Side-chain replacements in a minibinder against a dehydratase medium subunit

The target was the medium subunit of a dehydratase from Aneurinibacillus, or possibly one domain of it. Its site consisted of an exposed β-strand edge and a neighbouring, largely hydrophobic surface.

Target sequence: MPVLSEKGTGEKVLNDIFAGLEEEGVPFFHIEGAECDVWELGRHAATLSPLDVGIGVGKDGGSAICHIKLARGSPYLFEPASGRTTGQNAARLVKGMPFKKGKGV

Starting 78-residue binder: SNYSFSDPEVIELARLLSSINMRLWSINDRDEAAIRRFLSTPEAQRAITLIKKLRKNGVTIDLRGFPRRARELMEALV

In silico complex, binder last:
């Protein structure tokens, strides 16, 4: 699963997302880009993903979990305060499992 | 330097890493010879070249989600 972040995204936010992906056992990698819209990052990540799901992370700590089937729309899930549950829910979307409760949906 | 996700080399690397990561997870991570054979392929070598180049230009590329031994062997080559 690609995790694409805007330059200046906090290390703690990213490490928390990675911990959620590791807990769920989903392969991932991370690339930090220049300034870019978080929804665009999530869409790019989804289009590159062999698992159909990708994560965009913004410098303000927000994230977009995107699915390739929704490439022309809102992110599947937007989290204004990303954390461990962000990574868990992205992985659960890959597996077709129910989302864990966190902030937002 | 500031790279965007419209940069052709960043896009190419993201495609390569997506493919390589999935293929590495299909290899027994204790089978170092199999991992090294895969890393010798043109696809894996192109990814290693791009990681070196983009990291030298200040792009953050983190392989933390790769299998542990495969990541260690890749990082030794970059």
């Amino acid at each position: 699963m690609p995790v694409l972040s805007e330059k200046g995204t906090g290390e703690k936010v990213l490490n928390d997302i990675f911990a959620g992906l590791e807990e769920e056992g989903v392969p991932f990698f991370h690339i930090e880009g220049a300034e870019c819209d978080v929804w665009e990052l999530g869409r790019h990540a989804a289009t590159l993903s062999p698992l159909d799901v990708g994560i965009g992370v913004g410098k303000d700590g927000g994230s977009a979990i995107c699915h390739i089937k929704l490439a022309r729309g809102s992110p599947y899930l937007f989290e204004p305060a990303s954390g461990r549950t962000t990574g868990q829910n992205a992985a659960r979307l890959v597996k077709g499992m129910p989302f864990k409760k966190g902030k937002g949906v | 330097s500031n790279y965007s996700f419209s940069d052709p080399e960043v896009i190419e690397l993201a495609r390569l890493l997506s493919s390589i990561n999935m293929r590495l997870w299909s290899i027994n991570d204790r089978d170092e010879a199999a991992i090294r054979r895969f890393l010798s392929t043109p696809e894996a070598q192109r990814a290693i070249t791009l990681i070196k180049k983009l990291r030298k230009n200040g792009v953050t590329i983190d392989l933390r989600g790769f299998p542990r031994r495969a990541r260690e062997l890749m990082e030794a080559l970059v």

The binder initially paired its backbone with target Phe28, His30, Glu32 and Ala34, while its first helix lay across target Phe29, Ile31 and Leu48. All structures and outcomes described here were computed, by predicting each complex and evaluating its interface, and none was measured. Each mutant of the binder was made from the best design so far and compared with it.

The first mutant carried Ala14Val in the first helix, where alanine only grazed target Phe29, Ile31 and Leu48. The modelled interface improved, and the replacement was kept. Valine packed against target Pro2, Phe29 and Leu48, probably filling a hydrophobic hollow well enough to offset two hydrogen bonds lost elsewhere.

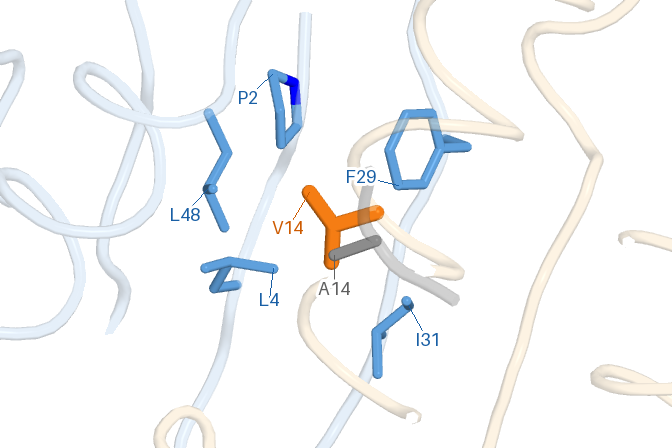
Ala14Val, with the old side chain in gray, the new one in orange and target Pro2, Leu4, Phe29, Ile31 and Leu48 in blue. These views use one predicted model apiece and draw its polar contacts as dashes; the text goes by what most predictions agree on, which may be fewer bonds.

The next mutant combined Val14Ala in that hollow with Arg15Lys and Phe66Trp. Helical Arg15 had rested on target Leu48, and loop residue Phe66 on target Phe29. The combination was predicted to be deleterious and was dropped. Lysine kept its predecessor's contact, but alanine withdrew from the hollow and tryptophan only brushed target Phe28. Lost packing was the likely cause, although it could not be assigned to one replacement.

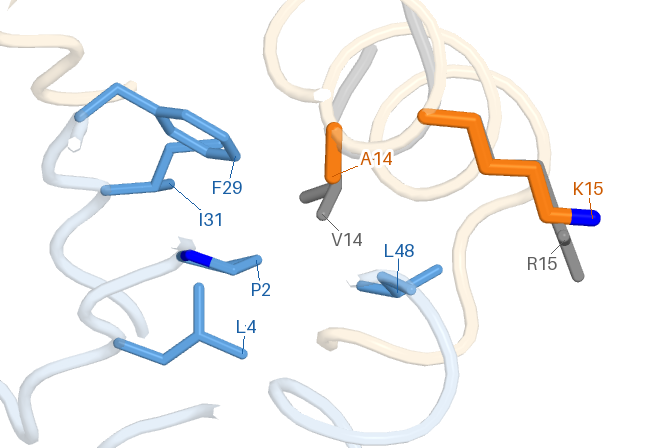
Val14Ala and Arg15Lys beside target Pro2, Phe29, Ile31 and Leu48.

Val14Ile added one carbon to the side chain touching target Pro2, Phe29 and Leu48. It was predicted to boost binding and was carried forward. Isoleucine preserved these contacts and also reached target Leu4, apparently filling the hollow more completely.

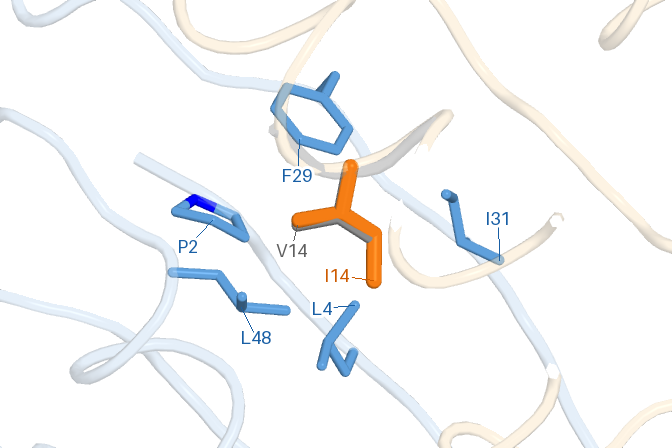
Val14Ile among target Pro2, Leu4, Phe29 and Leu48.

Arg15Gln removed the charge from the helix residue lying on target Leu48. The change was predicted to be neutral, and arginine stayed. Glutamine made the same contact, suggesting that the aliphatic stem mattered more than the charged tip.

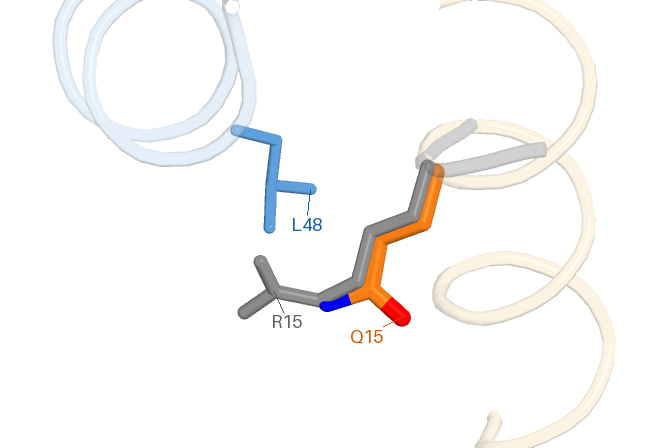
Arg15Gln next to target Leu48.

Ile14Phe placed an aromatic ring where isoleucine had met target Pro2, Leu4, Phe29 and Leu48. The modelled interface deteriorated sharply. The ring touched target Leu4, Ile31 and Leu48 but left Pro2 and Phe29, and binder Arg64 lost its salt bridge to target Glu22. The ring was probably too bulky to fit without disturbing other contacts.

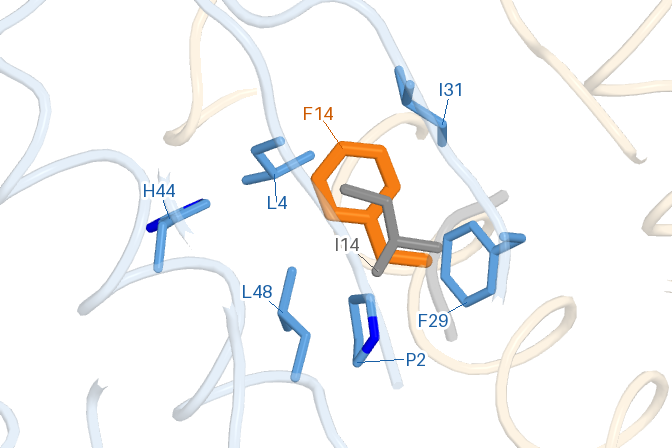
Ile14Phe with target Pro2, Leu4, Phe29, Ile31 and Leu48.

Ile14Val, in the same hollow, was then paired with Asp62Glu in the binder's strand, where aspartate had packed against target His30 and shared a backbone hydrogen bond with it. The pair was predicted to be beneficial, and both were adopted. Valine gave up target Leu4, while glutamate made the same contacts as aspartate. Because this design differed from the first mutant only at position 62, the gain was attributable to glutamate, though the contacts did not explain it.

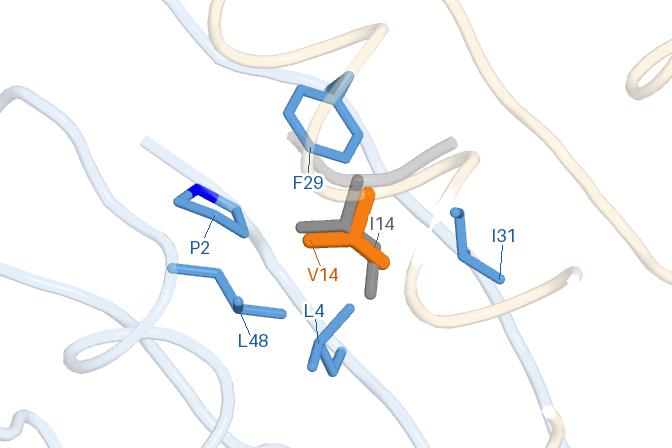
Ile14Val facing target Pro2, Leu4, Phe29 and Leu48.

Phe5Val shortened a residue in the binder's N-terminal loop that had spread over target Leu4, Ser5, Ile31, Glu32, Gly33 and Leu41, with a backbone hydrogen bond to target His44. It was predicted to diminish binding and was set aside. Valine touched only target Leu41 and His44 and lacked the hydrogen bond, presumably leaving much of the ring's footprint uncovered.

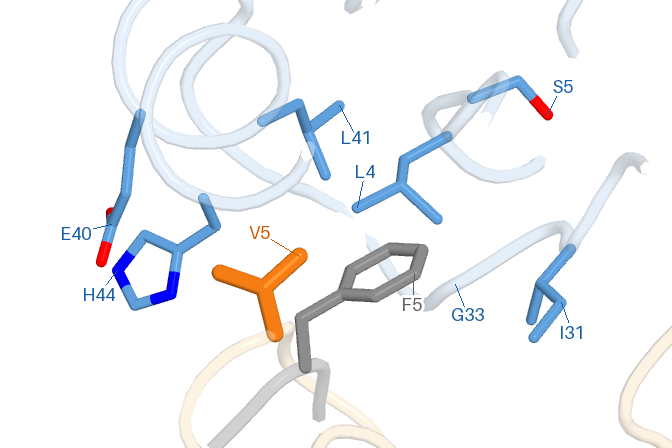
Phe5Val near target Leu4, Ile31, Leu41 and His44.

Another mutant joined Phe5Val, on that same patch, with Ile11Val and Arg64Pro. Helical Ile11 had scarcely reached target His44 and Leu48. Loop residue Arg64 had lain against target Phe18, Glu22 and Phe28, with a salt bridge to that glutamate and a hydrogen bond to target Asn15. The modelled interface improved, and all three replacements entered the best design so far.

Binder Val5 now packed against target Leu4, Glu35, Leu41 and His44, with backbone hydrogen bonds to Glu35 and His44, and binder Ser4 also bonded to target Glu35. Binder Val11 settled on target Leu48, and binder Glu62 gained a hydrogen bond to target His30. Proline gave up arginine's polar contacts but stayed against both target phenylalanines, perhaps stiffening its loop. Since Phe5Val alone had been unfavourable, the gain appeared to need one or both accompanying replacements.

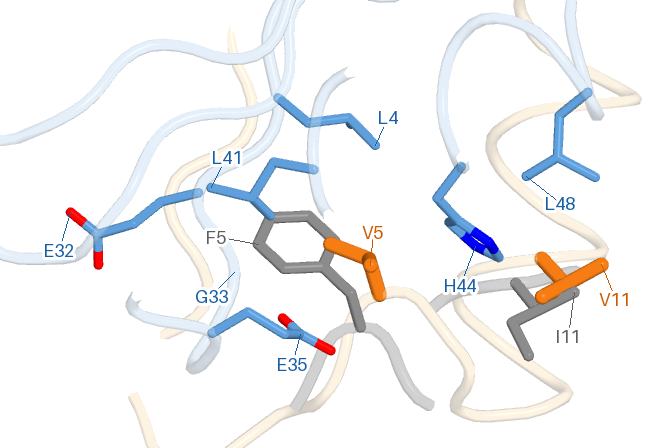
Phe5Val and Ile11Val with target Leu4, Glu35, Leu41, His44 and Leu48.

Leu17Ile moved the branch point of a helix side chain resting on target Phe29. It was predicted to be strongly deleterious. Isoleucine still met the ring, but the binder's N-terminal loop lost its contacts with target Glu35. Branching nearer the backbone may have shifted how the helix sat.

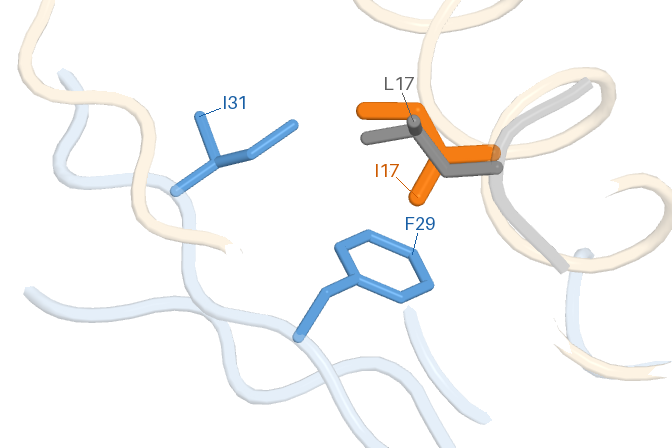
Leu17Ile beside target Phe29 and Ile31.

Asn21Asp altered a helix residue that touched target Pro27 and hydrogen-bonded to the backbone of target Phe28. Predicted binding fell steeply. Aspartate retained both contacts, yet the distant bonds to target Glu35 disappeared. A negative charge was possibly harder to bury against the backbone than a neutral amide.

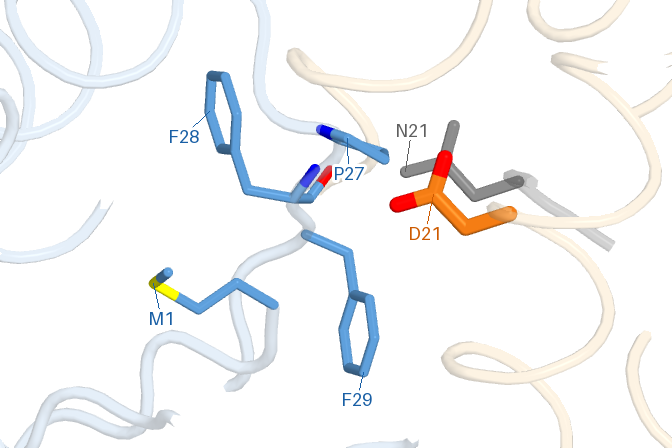
Asn21Asp with target Pro27, Phe28 and Phe29.

Leu17Phe exchanged the leucine on target Phe29 for an aromatic residue. The modelled interface deteriorated markedly. The local contact survived, while those with target Glu35 were again lost. Taken with the isoleucine result, this suggested that the position needed leucine's shape as well as its hydrophobicity.

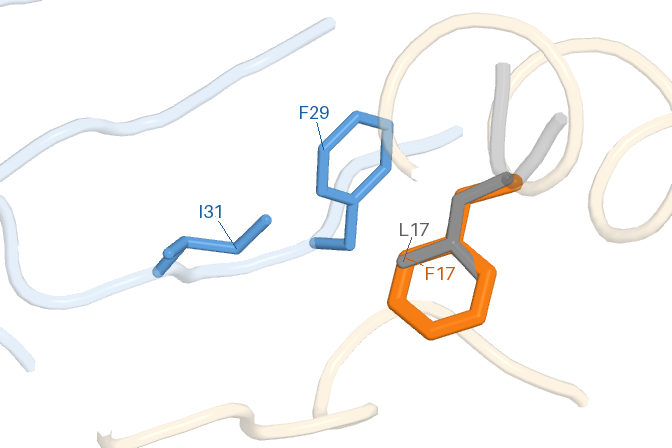
Leu17Phe next to target Phe29 and Ile31.

Val59Tyr enlarged a loop residue just before the binder's strand that had only skimmed target Ile31 and Glu32. It was predicted to diminish binding greatly. Tyrosine reached target Gly33, but the binder's N-terminal loop lost hydrogen bonds to target Ala34 and Glu35, perhaps because the ring crowded it.

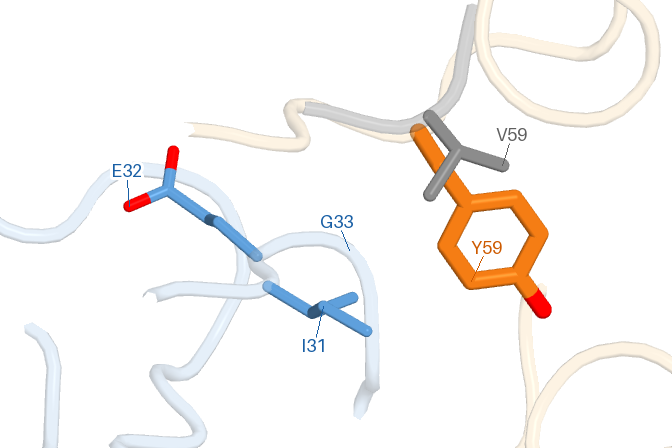
Val59Tyr alongside target Ile31, Glu32 and Gly33.

Tyr3Gln changed an N-terminal loop residue whose backbone paired with target Ala34. The modelled interface was essentially unchanged, and tyrosine was retained. Glutamine formed the same backbone bond, so the ring seemed dispensable.

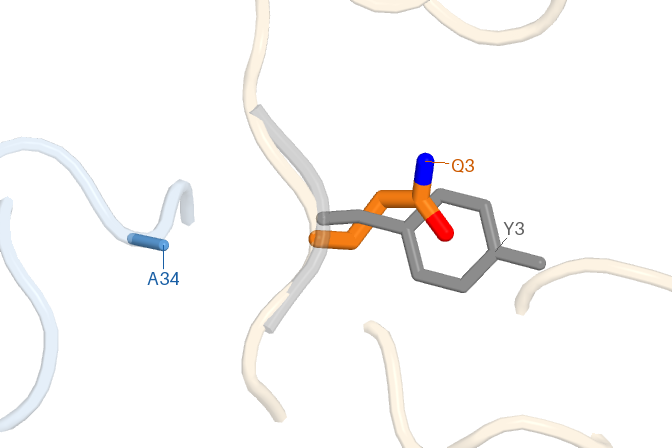
Tyr3Gln opposite target Ala34.

Tyr3Phe, Val5Phe and Pro64Arg were then made together. The tyrosine had paired with target Ala34, the valine had contacted target Leu4, Glu35, Leu41 and His44, and the proline had lain on target Phe18 and Phe28. The set was predicted to be highly deleterious. Binder Phe3 kept the backbone pairing, and Phe5 and Arg64 recovered their earlier contacts, but the bonds to target Glu35 and the additional one to target His30 vanished. That network may have been worth more than the contacts regained, though no single replacement could be blamed.

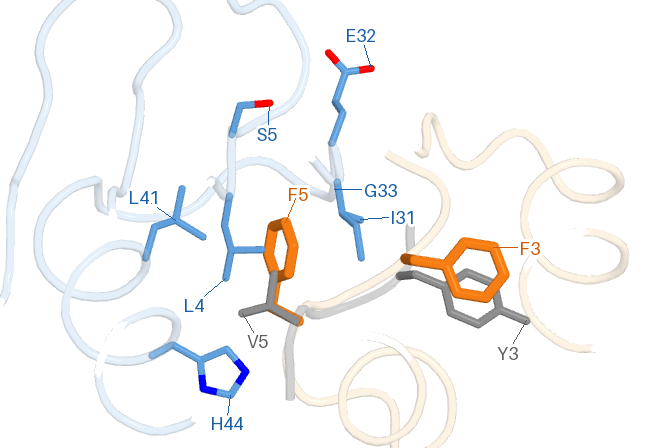
Val5Phe and Tyr3Phe with target Leu4, Ile31, Gly33, Leu41 and His44.

Ser4Lys and Val14Phe replaced the serine bonded to target Glu35 and the valine seated on target Pro2, Phe29 and Leu48. The modelled interface deteriorated severely. Lysine hardly reached the glutamate despite its opposite charge. Phenylalanine added target Leu4 and Ala45, while binder Glu62 lost a hydrogen bond to target His30. Both the lost bonds and excess bulk in the hollow could have contributed.

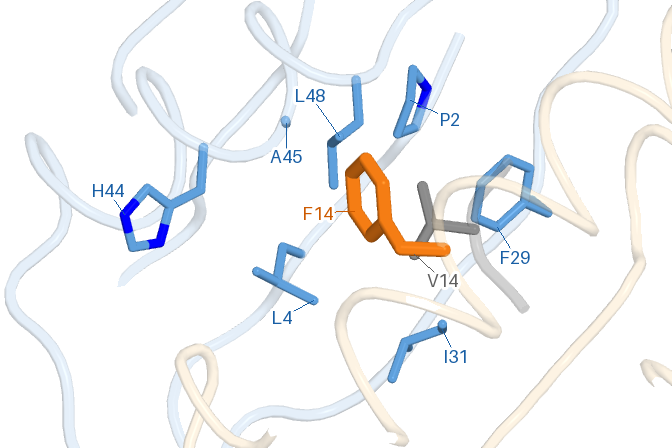
Val14Phe among target Pro2, Leu4, Phe29, Ala45 and Leu48.

Tyr3Asn put a short amide at the position paired with target Ala34. It was predicted to weaken binding substantially. Asparagine lost that backbone bond, and the adjoining residues let go of target Glu35. As glutamine had been tolerated, asparagine's different backbone preferences were a likelier cause than removal of the ring.

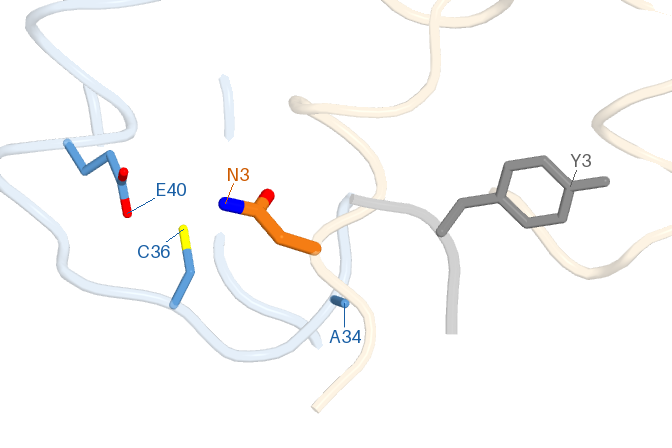
Tyr3Asn near target Ala34, Cys36 and Glu40, with the old binder laid onto the new pose.

Ser1Gly, Tyr3Leu and Glu62Tyr were introduced together. The terminal serine had lightly touched target Lys7, Glu32 and Ala34, the tyrosine had paired with target Ala34, and the glutamate had both packed against and bonded to target His30. The predicted effect was strongly deleterious. Glycine remained peripheral and both backbone pairings persisted, but binder Tyr62 lay against target Phe18 instead of His30. Losing the side-chain contacts with that histidine was a plausible cause, although it was not tested alone.

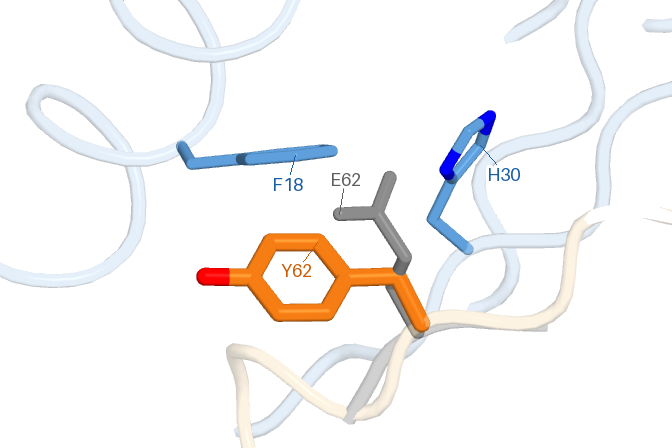
Glu62Tyr with target Phe18 and His30.

Pro64Lys put a flexible, charged residue where proline had rested on target Phe18 and Phe28. The modelled interface deteriorated greatly. Lysine kept both contacts and bonded to target Asn15, but the contacts with target Glu35 were lost. They had also been absent with arginine here, so proline's rigidity may have helped position the binder as a whole.

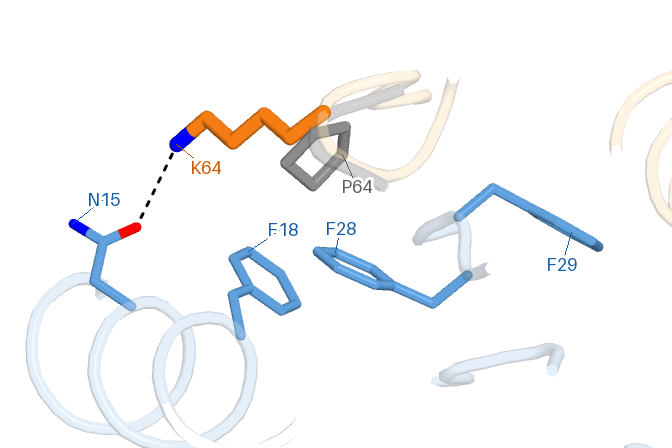
Pro64Lys beside target Asn15, Phe18 and Phe28.

Gly65Tyr added a large side chain to a loop residue whose backbone paired with target Phe28. It was predicted to be severely deleterious. The complex could not be modelled reliably, so no new contacts could be assigned. The loop may have required glycine's small size or conformational freedom.

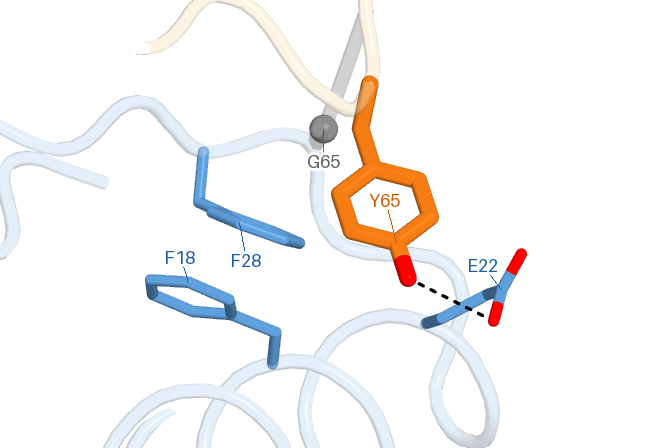
Gly65Tyr with target Phe18, Glu22 and Phe28.

The best design overall was the eighth mutant, which carried Phe5Val, Ile11Val, Ala14Val, Asp62Glu and Arg64Pro. Its interface was predicted with confidence and was greatly improved over the starting model.

Final sequence: SNYSVSDPEVVELVRLLSSINMRLWSINDRDEAAIRRFLSTPEAQRAITLIKKLRKNGVTIELPGFPRRARELMEALV

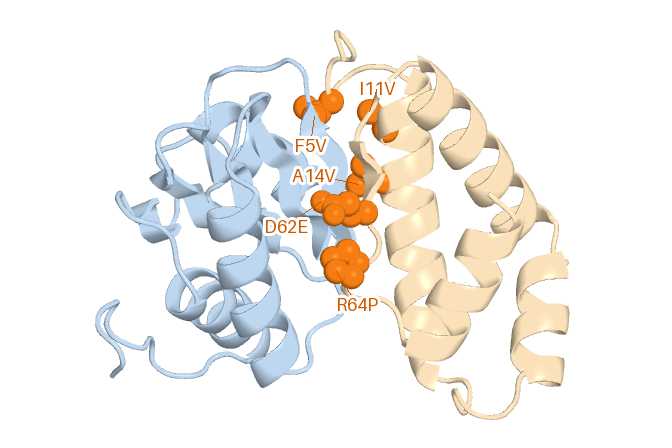
The whole final complex, with the target in pale blue, the binder in pale orange and side chains that differ from the start as orange spheres.

Taken together, the predictions favoured a binder whose backbone at positions 3, 60, 62 and 65 paired with target Ala34, Glu32, His30 and Phe28, with glutamate at 62 and glycine at 65. In the helix, they favoured valine or, in direct comparison, isoleucine at 14, leucine at 17 against target Phe29, and neutral asparagine at 21. Binder Val5, Val11 and Pro64 were favoured as a set, with which Ser4 and the Val5 backbone bonded to target Glu35. Binder positions 3 and 15 tolerated glutamine. The predictions disfavoured aromatic residues at 14, 17, 59 and 65, isoleucine at 17, aspartate at 21, asparagine at 3 and lysine at 64. Many of these kept their local contacts while the N-terminal loop lost its hold on target Glu35, so a side chain had to suit both its own patch and the seating of the whole binder.